Engineer: Which surface does this antibody Fv cover on its target, a Streptomyces response regulator transcription factor? These are the sequences.

Target, possibly one domain of the protein: MSHREIEVVRLLAEGRSNRAIAEALYLSEATVKTHLVRVHRKLRVDNRAAAVSAAVRRGLLELT

Starting Fv: VH: QVQLVQSGAEVKKPGSSVKVSCKASGGSFSKYVYSWVRQAPGQGLEYLGWIIPIYDTTKYNEKFKGRVTITADKSTSTAYMELSSLRSEDTAVYYCARQGFSRDDPGSGLAYWGQGTMVTVSS VL: DVVMTQSPLSLPVTLGQPASISCRSSQSLEDGDGNYYLYWFQQRPGQSPRRLIYKVSERDSGVPDRFSGSGSGTDFTLKISRVEAEDVGVYYCMQDIDTPGTFGQGTKLEIK

Analyst: Mainly a helical stretch bearing target Val52, Ser53, Val56, Arg57 and Arg58, and the loop after it, from Gly59 to Leu63. The light chain also reaches target Met1, Lys42 and Arg44. Numbering is sequential along each chain, with no antibody scheme. All structures and binding changes here are computed predictions, not measurements.

Engineer: What does light T99E, in CDR-L3, do?

Analyst: It brings a large predicted gain. Light Thr99 hydrogen-bonds to target Arg57 and rests against it. Glutamate stays against that arginine and forms a salt bridge, so charge pairing is the likely benefit. Elsewhere, heavy Lys31 trades a hydrogen bond to the target Leu63 backbone for a salt bridge with target Glu62. This mutant becomes the best design so far.

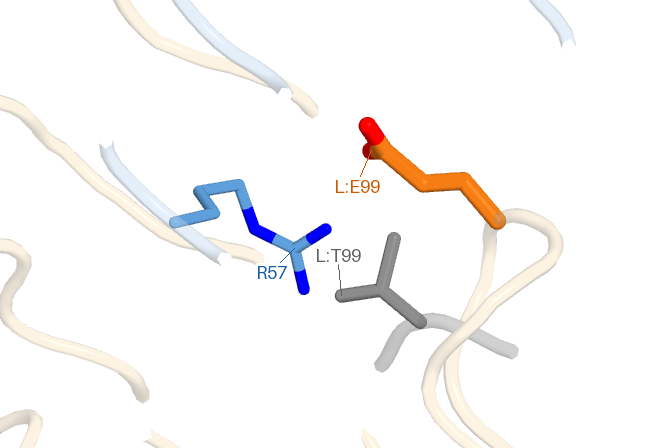
Light T99E beside target Arg57, with the old side chain in gray, the new one in orange and the target in blue. Here and below, any dashes link polar atoms that lie close in one sampled model; some don't hold up in repeat predictions, and the text doesn't count them.

Engineer: On that background, how does heavy Q99R in CDR-H3 fare?

Analyst: Computed binding goes down sharply. Heavy Gln99 hydrogen-bonds to the backbone of target Val56. The longer, charged arginine may not fit so close to the helix, but the mutant has no reliably modelled placement in which to check that. Glutamine stays.

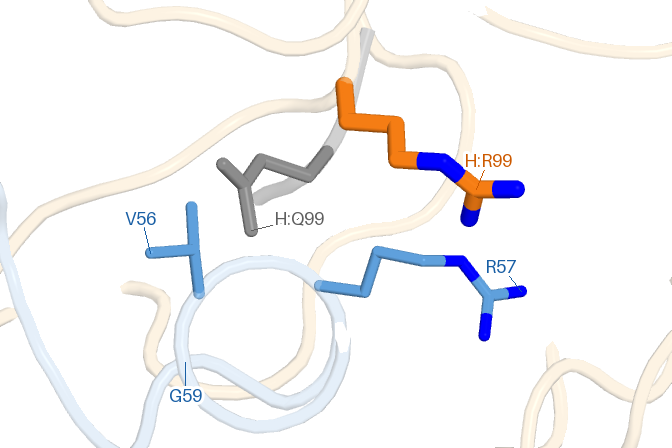
Heavy Q99R with target Val56, Arg57 and Gly59.

Engineer: What about heavy W50R, in CDR-H2?

Analyst: It comes out far behind in the prediction. Heavy Trp50 lies against target Ser53 and Arg57. Arginine would replace a broad aromatic face with a positive charge beside another positive charge. Repulsion is only an inference, because the mutant's position on the target is uncertain.

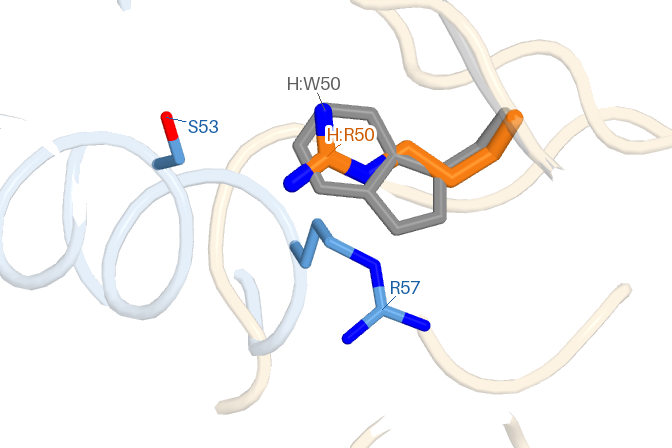
Heavy W50R, overlaid on the earlier design's pose, with target Ser53 and Arg57.

Engineer: And glycine there, heavy W50G?

Analyst: That is also a large predicted loss, again without a trustworthy arrangement of the complex. Glycine adds no charge, so the simplest explanation covering both swaps is the missing ring against target Ser53 and Arg57. Tryptophan is retained.

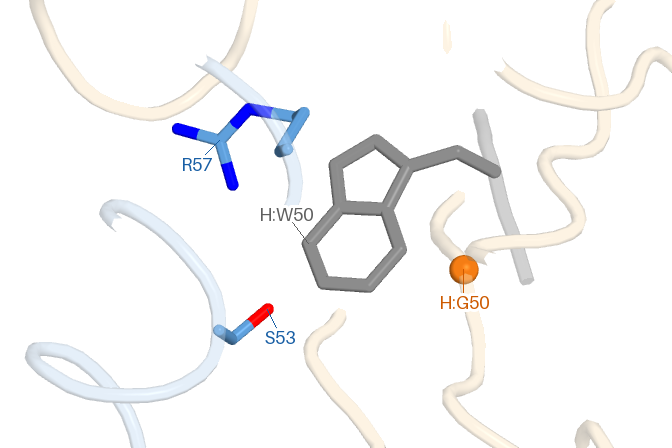
Heavy W50G with target Ser53 and Arg57.

Engineer: How about heavy V33A in CDR-H1 together with heavy Y55L in CDR-H2?

Analyst: The pair is predicted to be helpful. Both smaller side chains keep their partners: heavy Ala33 still touches target Arg57, and heavy Leu55 meets the hydrophobic target Val52 and Leu63, as tyrosine did. Heavy Ile54 now reaches Leu63 too, and heavy Gln99 gains a hydrogen bond to the Arg57 backbone while heavy Ser108 loses its own. Less bulk may let the loops settle better, though neither swap can be credited alone. Both are carried forward.

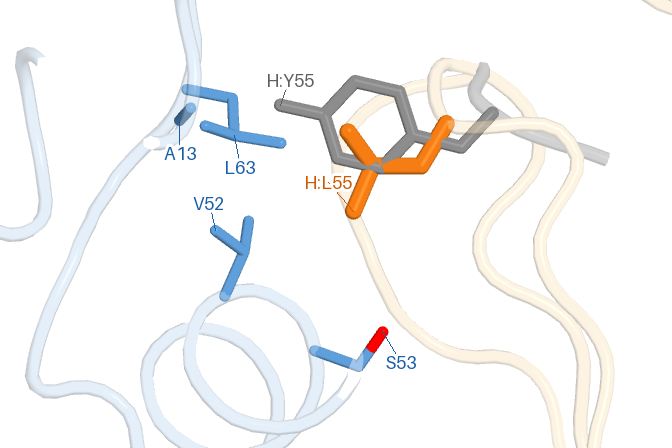
Heavy Y55L with target Ala13, Val52, Ser53 and Leu63.

Engineer: What happens on adding light E30D in CDR-L1 and light D96G in CDR-L3?

Analyst: Computed binding goes up. Light Glu30 had a backbone hydrogen bond with target Arg44, which aspartate only grazes. Light Asp96 had a salt bridge with target Arg57, whereas glycine just brushes target Arg58. Light Asp98 also loses its salt bridge to Arg44.

Those losses don't explain the result. However, heavy Ser35 gains a hydrogen bond to Arg57, light Glu99 closes up against it, and heavy Gln99 leans on target Val56. Perhaps the arginine sits better among its remaining partners. With both swaps, this is the best design so far.

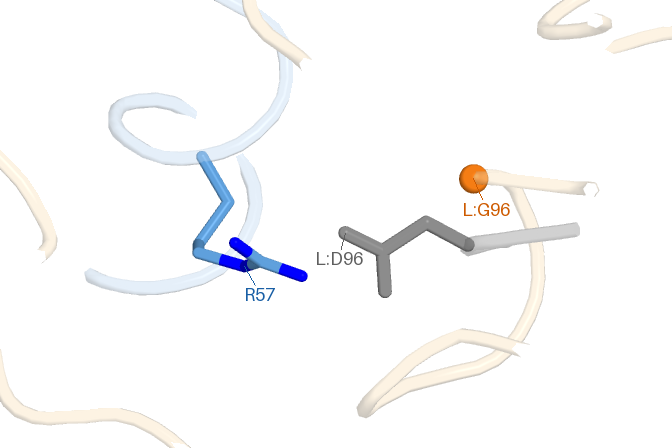
Light D96G with target Arg57.

Engineer: Suppose heavy Q99R is combined with heavy S108N, both in CDR-H3?

Analyst: The combination is computed to be strongly unfavorable. Heavy Gln99 and Ser108 hydrogen-bond to the backbone of target Val56 and Arg57, respectively, and the serine also lies against target Arg58. Their replacements make only glancing contact, and heavy Ser35 loses its bond to Arg57. Losing this close polar fit probably matters, but the cost can't be divided between the swaps. Neither is kept.

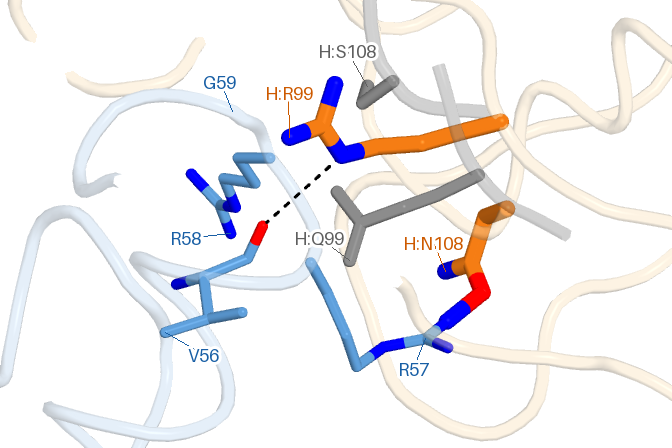
Heavy Q99R and S108N with target Val56, Arg57, Arg58 and Gly59.

Engineer: What does the prediction say for heavy I52N, in CDR-H2?

Analyst: A large predicted loss. Heavy Ile52 fits against target Ser53 and Val56, while asparagine hardly reaches Val56 and target Leu63. The side chains are similar in size, which suggests that this spot on the helix needs a nonpolar surface that an amide cannot offer.

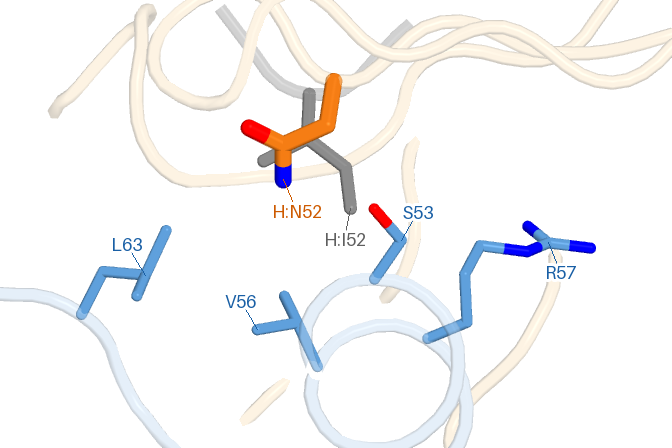
Heavy I52N with target Ser53, Val56, Arg57 and Leu63.

Engineer: And restoring valine with heavy A33V, alongside heavy S108R?

Analyst: That mutant comes out well behind the best design so far, a large drop in the prediction. Heavy Val33 touches target Val56 as well as Arg57. Heavy Arg108 gives up serine's backbone hydrogen bond and only skims target Arg58 and Gly59, while heavy Ser35 and Thr57 lose their hydrogen bonds to the target. A long cation seems ill suited beside the target's arginines, although the valine may contribute too.

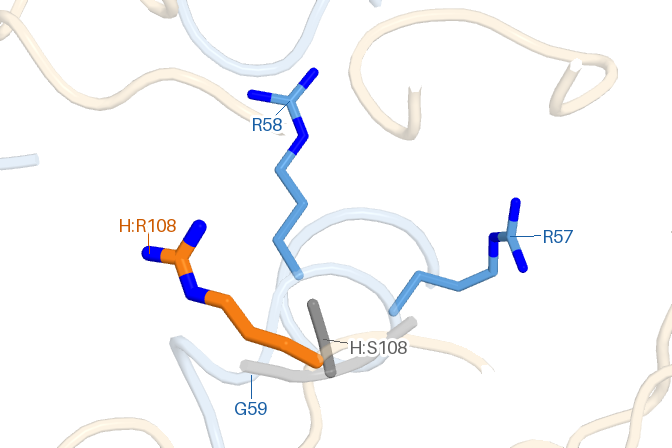
Heavy S108R with target Arg57, Arg58 and Gly59.

Engineer: How does heavy Q99R do by itself on the current background?

Analyst: It is again predicted to be very harmful. Heavy Arg99 lies against target Arg57, abandoning glutamine's packing and backbone hydrogen bond with target Val56. Heavy Ser35 loses its bond to Arg57, and heavy Phe101 leaves target Gly59. So this swap suffices for a large predicted loss without S108N, plausibly because it disrupts a snug site and brings like charges together.

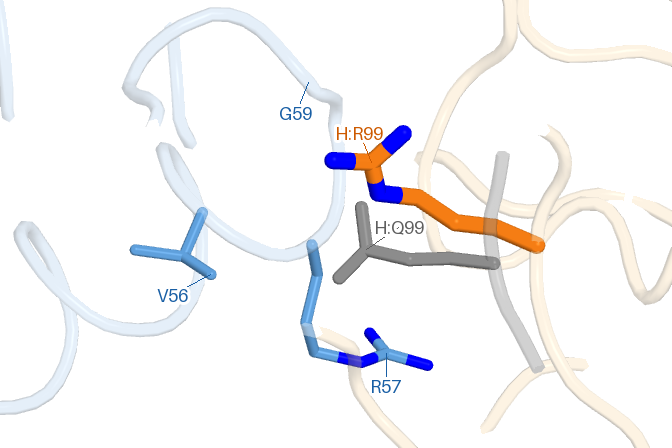
Heavy Q99R near target Val56, Arg57 and Gly59.

Engineer: What about heavy L55H with light D33Q, in CDR-L1?

Analyst: Computed binding falls steeply. Heavy His55 keeps leucine's contact with target Leu63 but not with target Val52. Light Asp33 forms a salt bridge with target Lys42 and a hydrogen bond to the target Met1 backbone, whereas glutamine merely rests against Lys42. Removing the negative charge near target Glu5 apparently doesn't compensate. Either swap, or both, could be responsible.

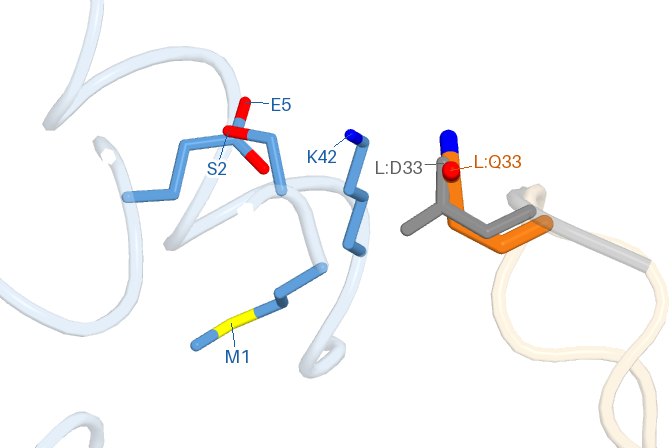
Light D33Q with target Met1, Ser2, Glu5 and Lys42.

Engineer: Back in CDR-L3, what is the effect of light E99Q?

Analyst: It comes out behind in the prediction. Glutamine has nearly glutamate's shape and still lies along target Arg57, but the salt bridge is gone. Heavy Ala33 and Ser35 lose their contacts with that arginine as well. This close comparison supports the idea that the charge itself matters, and light Glu99 stays.

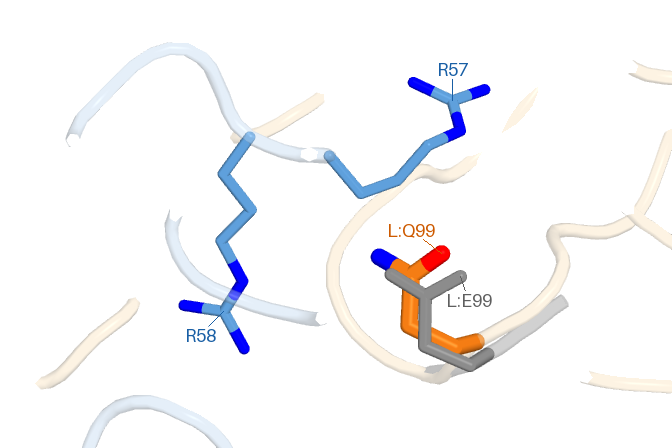
Light E99Q with target Arg57 and Arg58.

Engineer: And light E99L paired with light Y37S, in CDR-L1?

Analyst: Together they are computed to be highly unfavorable. Light Leu99 touches target Arg57 without pairing with its charge, and heavy Ser35 loses its hydrogen bond there. Light Tyr37 rested against target Arg58, while the short serine finds no consistent partner. Support for both arginines seems to weaken, though the tyrosine's share isn't isolated.

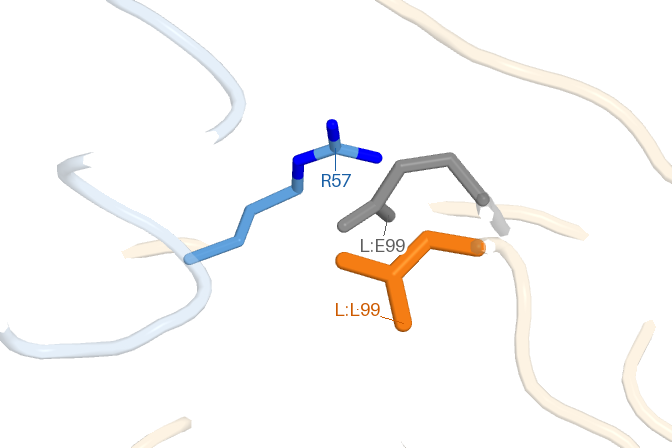
Light E99L with target Arg57.

Engineer: How does heavy L55Y fare with heavy F101V, in CDR-H3?

Analyst: The predicted loss is large. Heavy Tyr55 covers target Val52 and Leu63, just as leucine does. Heavy Phe101, however, spans target Gly59, Leu61 and Glu62, and valine makes no lasting contact. The salt bridge from heavy Lys31 to Glu62 disappears too. The contacts point toward the missing phenyl ring, but a cost from the tyrosine can't be excluded.

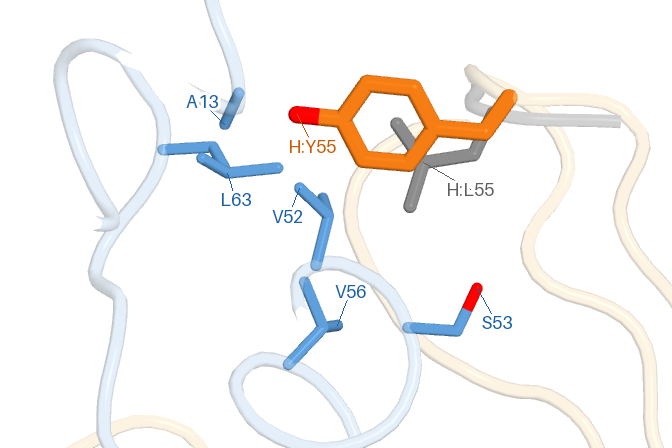
Heavy L55Y with target Ala13, Val52, Ser53, Val56 and Leu63.

Engineer: What about heavy W50E plus heavy S108L?

Analyst: This mutant falls far behind in the prediction. Heavy Glu50 forms a salt bridge with target Arg57 but lacks tryptophan's contact with target Ser53. Heavy Leu108 still touches target Arg58, without serine's backbone hydrogen bond. Arg57 also loses its hydrogen bonds to heavy Ser35, heavy Tyr47 and the light Pro100 backbone. A new charge pair apparently cannot repay the disruption these swaps cause together.

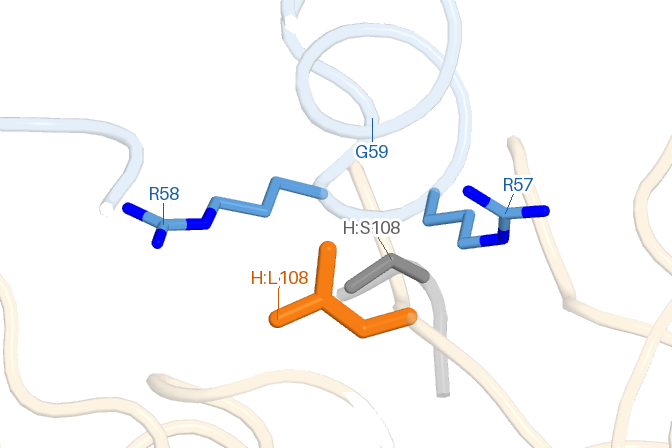
Heavy S108L with target Arg57, Arg58 and Gly59.

Engineer: Which design is best overall?

Analyst: The one carrying heavy V33A and Y55L with light E30D, D96G and T99E. Its predicted binding is far better than the starting design's, and its interface is modelled with confidence.

Its sequence: VH: QVQLVQSGAEVKKPGSSVKVSCKASGGSFSKYAYSWVRQAPGQGLEYLGWIIPILDTTKYNEKFKGRVTITADKSTSTAYMELSSLRSEDTAVYYCARQGFSRDDPGSGLAYWGQGTMVTVSS VL: DVVMTQSPLSLPVTLGQPASISCRSSQSLDDGDGNYYLYWFQQRPGQSPRRLIYKVSERDSGVPDRFSGSGSGTDFTLKISRVEAEDVGVYYCMQGIDEPGTFGQGTKLEIK

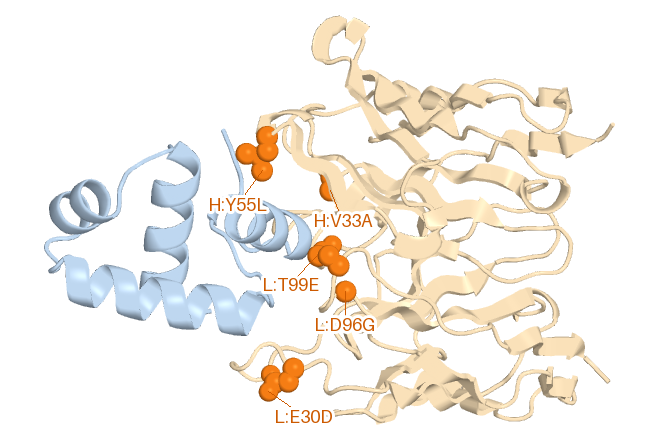
The whole final complex, with the target in pale blue, the binder in pale orange and side chains that differ from the start as orange spheres.

Engineer: So what does this target want from a binder?

Analyst: The predictions favor a fitted pocket around target Arg57: a negative charge at light 99, tryptophan's ring at heavy 50, and hydrogen bonds from heavy Ser35, heavy framework Tyr47 and the light Pro100 backbone. Beside it, they favor neutral polar side chains that reach the target backbone, glutamine at heavy 99 and probably serine at heavy 108. Target Val52, Val56 and Leu63 suit nonpolar partners such as heavy Ile52 and Leu55.

On the less direct evidence of paired swaps, they also favor small residues at heavy 33 and light 96, aromatic rings at heavy 101 and light 37, and an acid at light 33 facing target Lys42. They argue against placing arginine near the target's arginines, stripping away aromatic surfaces, making hydrophobic contacts polar, or adding a salt bridge at the expense of the surrounding hydrogen bonds.